The target is ribonuclease HII from Bacteria, and the binder is a nanobody.

Target sequence: MATYEEKARRQGYKLVAGVDEAGRGPLAGPVVAAACILPPRFRVPGVNDSKKLTPQKRAQLFQEITTHPKVIYGVGIVATEIIDTINILQATIQAMLDAVNQLSSQPQALLVDGLQLPHPVIPCQKLIHGDSLSLCIAAASIIAKETRDRLMVELDQQWPAYGFAQHKGYGTQQHLDALREHGPCPIHRKTFEPIKSMFAEALNCSIC

Starting binder, the first template: EVQLVESGGGLVQAGGSLRLSCVASGITISNSFLAWYRQPPGNERDWVATIIGNFILYADSVKGRFTVSRDNAKNTLYLQMNSLEPEDTATYYCWDGHRNIWGQGTLVTVSS

Predicted starting complex, target first:
């Protein structure tokens, strides 16, 4: 899994960051991106199996990665209001750029999961299924996912009627039922269906 | 060993202000995942605010009245509490989300 990082080092890139996001698909809450630079010979068991993690194992790995003295990481978070303004693709790009900007050392190359990141200075390589192919992307994926999940648990305390602690804002049947019963709350993505249609109905009712 | 120590609680009249501090040891708070929680007497612990890097999020009940900030040189997280109300009475806790570690808490009592 560290092959892409090793290739980059052999090409003269000493600091390589992996980039990934969480939260493009949910109906509510922010999109979160993480950027992660791993030390040479990084060895934390289970990071390379990131796609099959239990919530408990992911939380454990999150702690091990983010408290590791030689790991450098950054997090970018883009709130629902901005997602509704610039769309989810542009919000994801912004979150990834913000995550890279938060790194305490500037990387010389970026390995990005599933999209071409238009960084103005740092060369970027897009990797399809990059969290399965690159250890630094796998680490970034864990950081982004756990960070977003914990934010959604906090937001559940603010709006407990929707089940955000369970579904993390995804369009489960529980979430859709709550939307029909209570309407959207402030962290719902107003440009996403079915919320967009609910908003349009509310405006049309005002002209009745 | 990682420790979080809250201070600055006390008795204050409604409409008043307090500044809480959370001094961290054994970690660097500049890129930490930190939060403030509070536990009103006889109730469960409620989320107040979270800071992750430059991102800050507030519960609606405190938005506009409370401000989170960080002093990296002092390794200290702050909660500035303005326009305090009796329902703000609680023990306030600092939390490190990376390690799931809590401070001991500091009591804030708001009298009418």
């Amino acid at each position: 899994m560290a092959t892409y990082e090793e290739k980059a080092r052999r090409q003269g890139y000493k600091l390589v960051a992996g980039v990934d996001e969480a939260g493009r698909g949910p109906l509510a809450g922010p999109v979160v991106a993480a950027a992660c630079i791993l030390p040479p010979r990084f060895r934390v068991p289970g990071v390379n199996d990131s796609k099959k993690l239990t919530p408990q194992k992911r939380a454990q790995l999150f702690q091990e990665i983010t408290t590791h003295p030689k790991v450098i990481y950054g997090v970018g978070i883009v709130a629902t209001e901005i997602i509704d303004t610039i769309n989810i693709l542009q919000a994801t790009i912004q979150a990834m750029l913000d995550a890279v900007n938060q790194l305490s050392s500037q990387p010389q190359a970026l390995l990005v999961d599933g999209l071409q990141l238009p960084h103005p200075v740092i060369p970027c390589q897009k990797l399809i299924h990059g969290d399965s192919l690159s250890l630094c992307i796998a680490a970034a994926s864990i950081i982004a996912k756990e960070t977003r999940d914990r934010l959604m648990v906090e937001l559940d305390q603010q709006w407990p009627a929707y089940g955000f602690a369970q579904h993390k804002g995804y369009g489960t049947q529980q979430h859709l039922d709550a939307l029909r019963e209570h309407g959207p709350c402030p962290i719902h993505r107003k440009t996403f269906e079915p919320i967009k249609s609910m908003f349009a109905e509310a405006l049309n009712c005002s002209i009745c | 060993e990682v420790q979080l120590v809250e201070s600055g609680g006390g008795l204050v009249q409604a409409g008043g202000s307090l500044r809480l501090s959370c001094v961290a040891s054994g970690i660097t708070i500049s890129n930490s995942f930190l939060a403030w929680y509070r536990q009103p007497p006889g109730n469960e612990r409620d989320w107040v605010a979270t800071i992750i890097g430059n991102f800050i999020l507030y519960a609606d009940s405190v938005k506009g009245r409370f401000t989170v900030s960080r002093d990296n040189a002092k390794n200290t997280l702050y909660l500035q509490m303005n326009s305090l109300e009796p329902e703000d009475t609680a023990t306030y806790y600092c939390w490190d989300g990376h390690r799931n570690i809590w401070g001991q808490g500091t009591l804030v009592t708001v009298s009418s």

Every structure and every verdict here is a prediction model's opinion of the interface, computed and never measured at the bench.

Is it true that mutating isoleucine 52 to valine would leave binding to the target unaffected?

Prediction: No, binding would drop, and by a wide margin; the template stays as it is. Residue 52 (counting straight along the chain, not by an antibody scheme) sits in the binder's CDR2. There Ile52 lies against the target's Val75, Ile77, Thr147 and Leu151, a largely greasy patch. With Val52 the model can't settle on a placement, so the new contacts are unknown. Valine is just as greasy but smaller, so it may fill this patch less well.

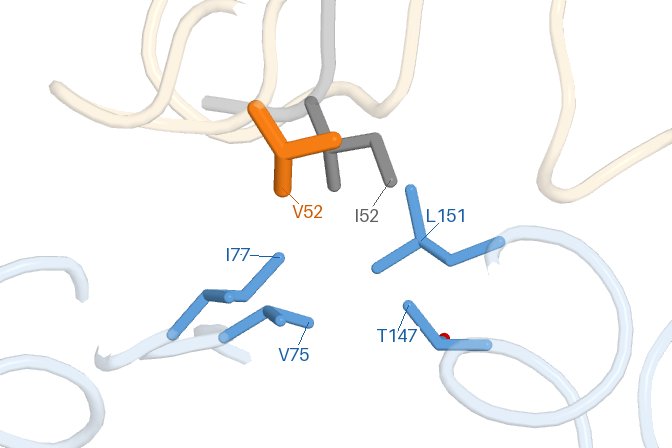
Close-up of isoleucine 52 to valine, old side chain gray, new one orange, with the target's Val75, Ile77, Thr147 and Leu151 in blue. In every panel, a dashed line is a polar contact in that particular model; the discussion ignores those that don't recur across predictions.

Is phenylalanine 55 to serine, also in CDR2, harmful or helpful?

Prediction: Harmful, apparently; the modelled binding is worse, and the template is kept. Phe55 rests on the target's Ile77 and Leu151, two greasy side chains. Ser55 gets no dependable placement, so nothing can be said about what it touches. A likely reason for the loss is that serine is small and polar, a poor substitute for an aromatic ring on a greasy surface.

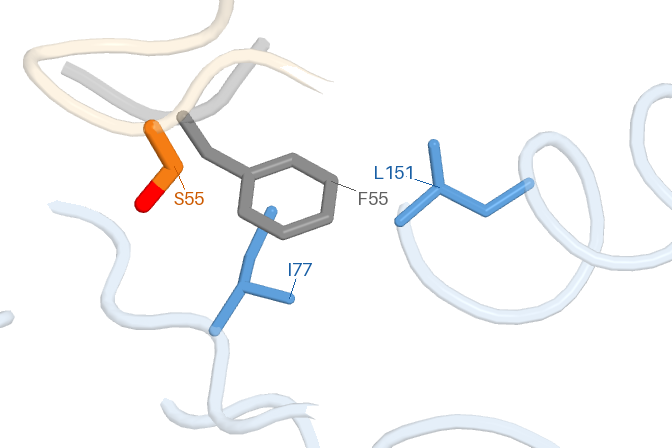
Close-up of phenylalanine 55 to serine, with the target's Ile77 and Leu151.

I'm tempted to drop glycine 97 to asparagine, a CDR3 mutation, from the panel. Would that mean missing a better binder?

Prediction: No, drop it; predicted binding declines, and the template doesn't change. Gly97 has no side chain to offer, but its backbone hydrogen-bonds to the target's Arg150. The model is unsure where Asn97 goes, so whether that bond survives is an open question. Asparagine adds polarity without much bulk, and that is apparently not enough to pay its way here.

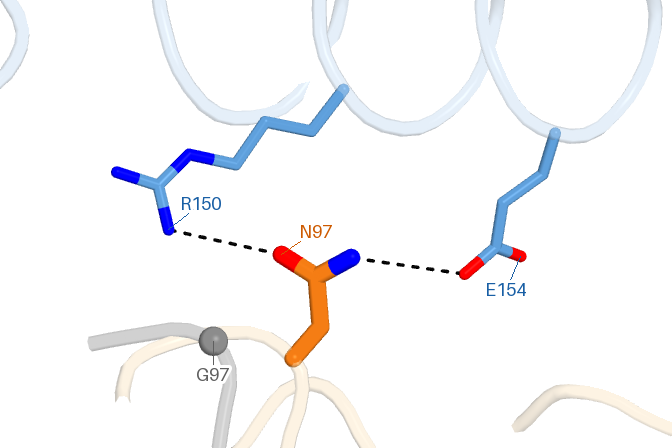
Close-up of glycine 97 to asparagine, with the target's Arg150 and Glu154.

Does the serine 32 to histidine variant, changed in CDR1, weaken or strengthen the association of the binder with the target?

Prediction: Strengthens it, so His32 joins the template. Ser32 has no steady contact with the target, while His32 makes a light one with the target's Tyr73. Nearby, the binder's Phe33 gains contact with Leu151, and Ile52 loses Val75. Histidine brings an aromatic ring that can suit a tyrosine neighbor, but contacts this slim don't fully explain the predicted gain.

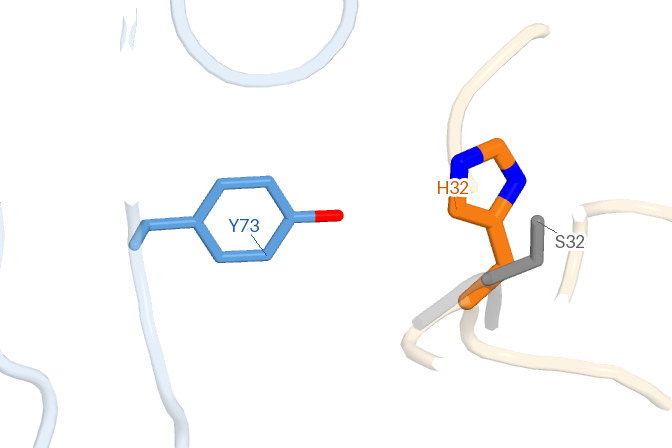
Close-up of serine 32 to histidine, with the target's Tyr73.

With His32 in place, is this binder a worse binder after phenylalanine 55 to serine than the template is?

Prediction: Yes, it is expected to bind far worse, and the template stands. Phe55 still covers the target's Ile77 and Leu151, and Ser55 again has no trustworthy placement. The mutation also loses without His32, so the histidine doesn't rescue it. The same inference fits both backgrounds: a small polar side chain gives up greasy contact that this spot seems to need.

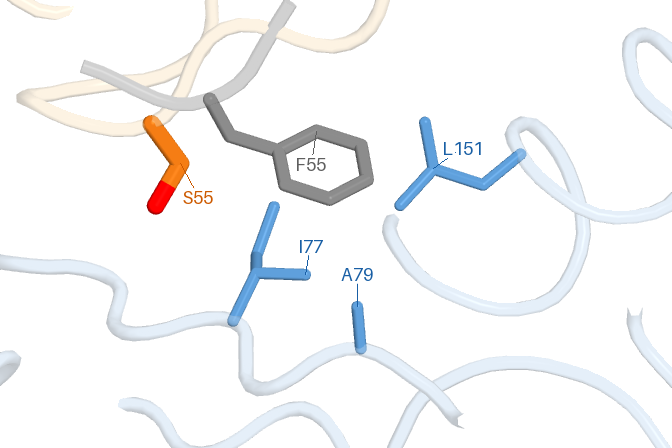
Close-up of phenylalanine 55 to serine on the His32 template, with the target's Ile77, Ala79 and Leu151.

Is it true that tyrosine 58 to leucine in CDR2, made together with glycine 97 to arginine in CDR3, would leave binding to the target unaffected?

Prediction: No, binding would drop, and steeply; neither mutation is carried forward. Both original residues use their backbones to hydrogen-bond to the target, Tyr58 to Gln158 and Gly97 to Arg150. Neither replacement is placed with confidence. Arginine would bring a positive charge toward the target's own Arg150, which could repel it, but the two mutations come as a pair and the blame can't be divided.

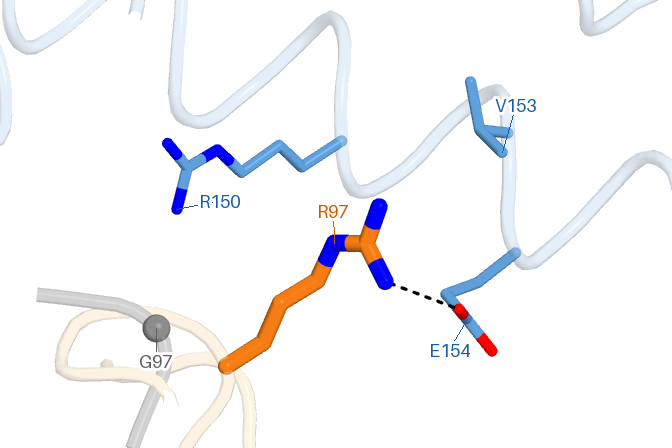
Close-up of glycine 97 to arginine, with the target's Arg150, Val153 and Glu154.

Is asparagine 100 to glutamate, in CDR3, harmful or helpful?

Prediction: Harmful, apparently, and strongly so; the template keeps Asn100. Asn100 has no steady contact with the target. Glu100 forms a salt bridge with the target's Arg150, as opposite charges can, and the binder's Asp60 gains a hydrogen bond to Gln158. On paper the interface looks richer, so the contacts don't explain this predicted loss.

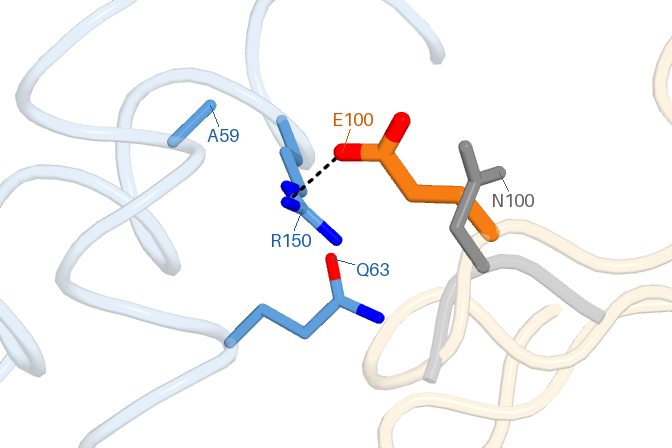
Close-up of asparagine 100 to glutamate, with the target's Ala59, Gln63 and Arg150.

I'm tempted to drop glycine 97 to tyrosine from the panel. Would that mean missing a better binder?

Prediction: Yes, keep it; it is predicted to bind better, and Tyr97 enters the template beside His32. Gly97 offers only its backbone bond to the target's Arg150. Tyr97 lies against Phe62, Glu146 and Arg150, hydrogen-bonds to Glu146, and makes a backbone hydrogen bond to Gln63. Elsewhere in the binder, Tyr37 gains hydrogen bonds to Arg150 and Glu154, and His98 gains one to Thr66, while Thr50 loses its packing against Glu154. Tyrosine probably suits this mixed surface because it is both aromatic and able to hydrogen-bond.

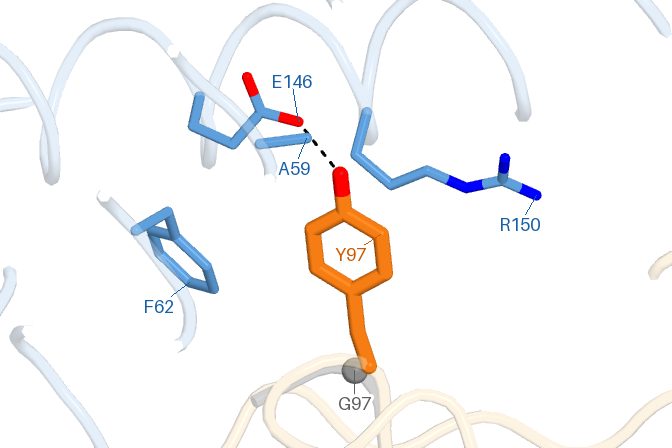
Close-up of glycine 97 to tyrosine, with the target's Ala59, Phe62, Glu146 and Arg150.

Now that Tyr97 is present, does the asparagine 100 to glutamate variant weaken or strengthen the association of the binder with the target?

Prediction: Weakens it, so Asn100 remains in the template. Asn100 makes only slight contact with the target's Gln63, and Glu100 again forms a salt bridge with Arg150. This time there are visible costs: the binder's Tyr37 loses its hydrogen bonds to Arg150 and Glu154, and Trp47 loses one to Glu154. Tyr97 gains bonds to those same two target residues. Perhaps the new charge disturbs a polar network that already works, though no such losses appear without Tyr97.

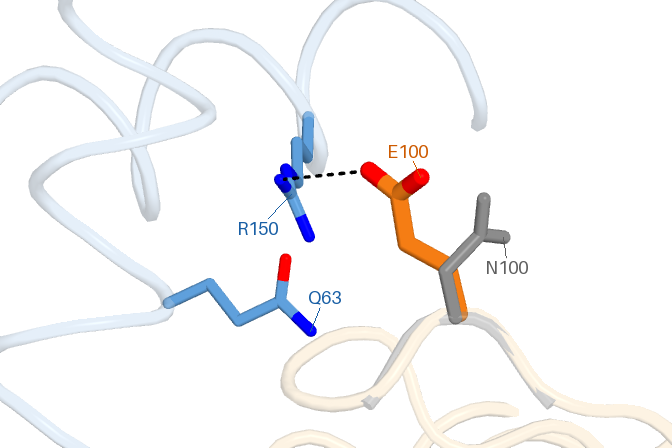
Close-up of asparagine 100 to glutamate on the Tyr97 template, with the target's Gln63 and Arg150.

Is this binder a worse binder after isoleucine 52 to valine than the template, with His32 and Tyr97, is?

Prediction: No, it is expected to bind about the same, and the template keeps Ile52. Ile52 touches the target's Ile77 and Leu151; Val52 touches Val75 and Ile77. The binder's Thr50 gains packing against Glu154, while Tyr37 loses its hydrogen bond to that residue. One greasy contact is traded for another, which fits a neutral result. On the starting design the same mutation costs a great deal, so its effect seems to depend on the surrounding binder.

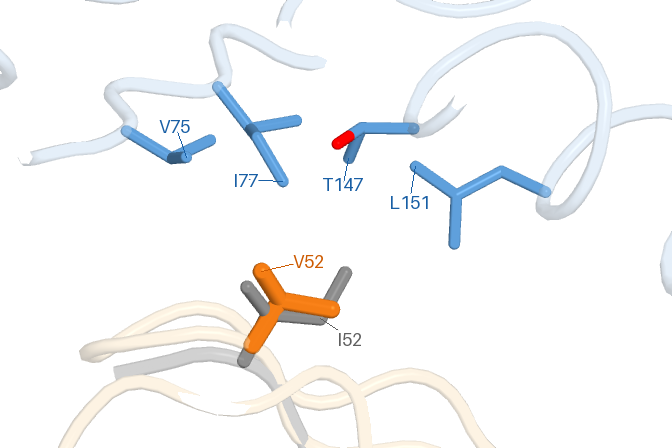
Close-up of isoleucine 52 to valine on the Tyr97 template, with the target's Val75, Ile77, Thr147 and Leu151.

Is it true that tyrosine 97 to lysine would leave binding to the target unaffected?

Prediction: No, binding would drop, and heavily; Tyr97 stays in the template. Tyr97 covers the target's Phe62, Glu146 and Arg150 and hydrogen-bonds to Gln63 and Glu146. Lys97 has no reliable placement. Lysine could in principle attract Glu146, but it lacks the aromatic ring and carries the same charge as Arg150, a plausible reason for the loss.

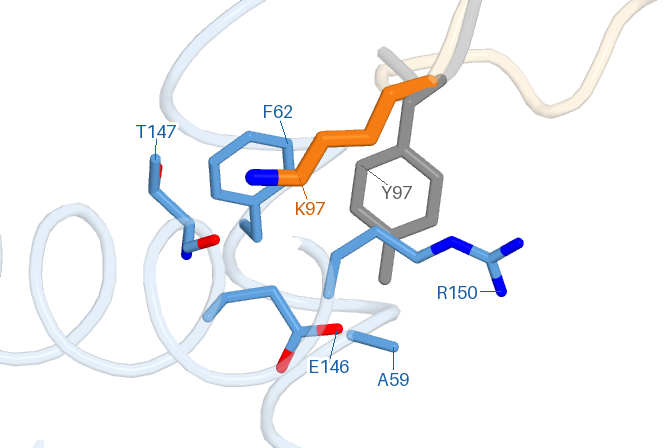
Close-up of tyrosine 97 to lysine, the variant laid onto the earlier design's pose, with the target's Ala59, Phe62, Glu146, Thr147 and Arg150.

Is histidine 32 to isoleucine harmful or helpful?

Prediction: Harmful, apparently, by a large margin, and the template holds on to His32. That histidine makes only light contact with the target's Thr66 and Tyr73, and Ile32 can't be placed with confidence. Isoleucine is greasy and has neither an aromatic ring nor a polar group, which may suit these neighbors poorly. Still, such modest contacts don't account for so large a predicted drop.

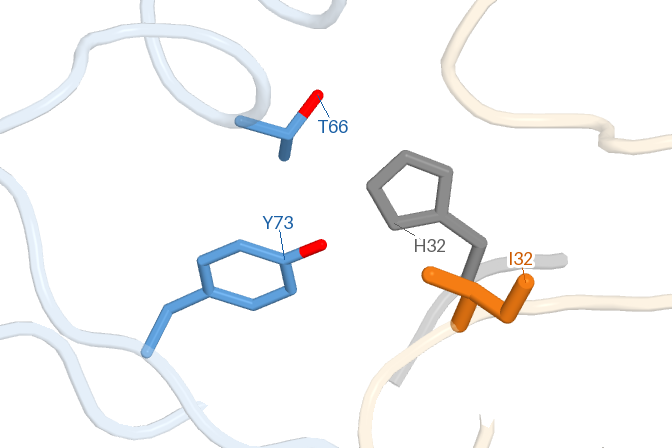
Close-up of histidine 32 to isoleucine, with the target's Thr66 and Tyr73.

I'm tempted to drop tyrosine 97 to aspartate from the panel. Would that mean missing a better binder?

Prediction: No, drop it; computed binding declines severely, and the template is unchanged. Asp97 stays against the target's Arg150 and forms a salt bridge with it, but loses Phe62 and the hydrogen bonds to Gln63 and Glu146. The binder's Tyr37 also loses its bonds to Arg150 and Glu154, and Phe33 loses Thr147. Thr50 and Ile52 each gain a contact, with Glu154 and Thr147. A small acidic side chain probably can't replace what the larger aromatic one covers.

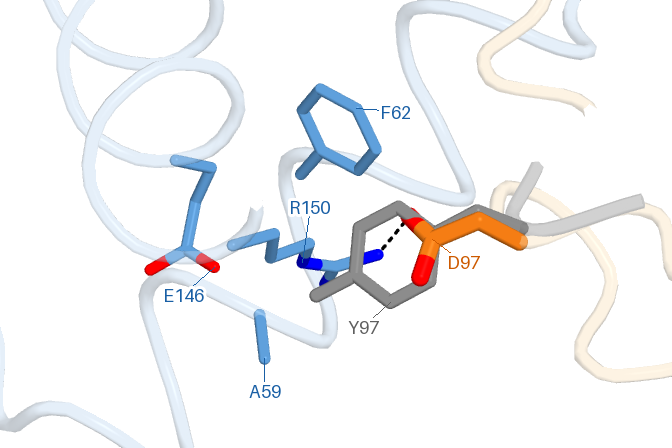
Close-up of tyrosine 97 to aspartate, with the target's Ala59, Phe62, Glu146 and Arg150.

Does the phenylalanine 55 to tryptophan variant weaken or strengthen the association of the binder with the target?

Prediction: Weakens it, and by a lot, so Phe55 remains. Trp55 touches the same target residues as Phe55, Ile77 and Leu151. The binder's Trp47 gains contact with Gln158, and Tyr37 loses its hydrogen bond to Glu154. Those changes are too small to explain the verdict; tryptophan's extra bulk may simply be hard to accommodate.

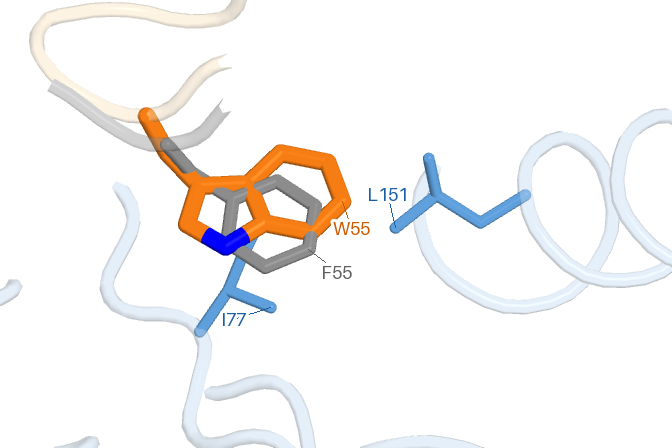
Close-up of phenylalanine 55 to tryptophan, with the target's Ile77 and Leu151.

Is this binder a worse binder after phenylalanine 55 to tyrosine and histidine 98 to asparagine, made together in CDR2 and CDR3, than the template is?

Prediction: No, it is predicted to bind better, and both mutations enter the template. Tyr55 keeps Phe55's contacts with the target's Ile77 and Leu151. Asn98 keeps the contact with Phe62 and the hydrogen bonds to Thr66 and Tyr73, while giving up His98's packing against those last two. Both replacements preserve much of the original chemistry, but the pair is never separated, so neither can claim the gain.

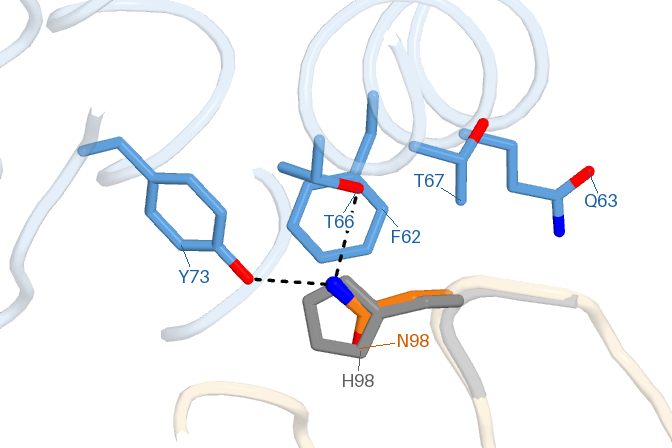
Close-up of histidine 98 to asparagine, with the target's Phe62, Gln63, Thr66, Thr67 and Tyr73.

This last template is the best design overall, and its predicted binding is far better than the starting design's. It carries His32, Tyr55, Tyr97 and Asn98.

Final binder: EVQLVESGGGLVQAGGSLRLSCVASGITISNHFLAWYRQPPGNERDWVATIIGNYILYADSVKGRFTVSRDNAKNTLYLQMNSLEPEDTATYYCWDYNRNIWGQGTLVTVSS

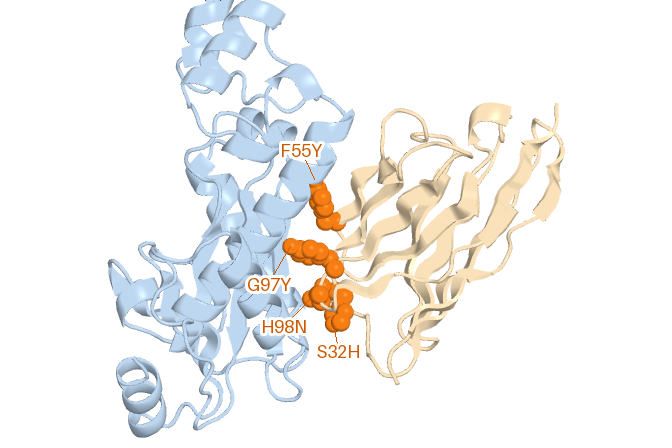
The whole final complex, target pale blue and binder pale orange, with the side chains that differ from the start shown as orange spheres.

What does this target want from a binder? At position 97, the predictions favor tyrosine, which reaches Phe62, Glu146 and Arg150 together. Asparagine, lysine and aspartate all lose there, as does arginine in its pairing with leucine 58. A salt bridge to Arg150 is no guarantee of success: aspartate 97 makes one and so does glutamate 100, and both are predicted to hurt.

At position 55, facing Ile77 and Leu151, the predictions favor a mid-sized aromatic. Serine and tryptophan lose; tyrosine is at least compatible with a gain, though it arrives with asparagine 98. At position 52, a greasy side chain fits the patch around Val75, Ile77 and Leu151, with isoleucine the safer choice, since valine is neutral in one background and costly in another. At position 32, histidine is favored over serine and isoleucine, for reasons the contacts only partly show. At position 98, a side chain that hydrogen-bonds to Thr66 and Tyr73 looks suitable, with asparagine's own share unproven.

Phe33, Tyr37 and Trp47 also hold the modelled interface, around Arg150 and Glu154, but no trial changes them, so their importance is inferred from contacts alone. Whether any of these designs truly binds remains unknown.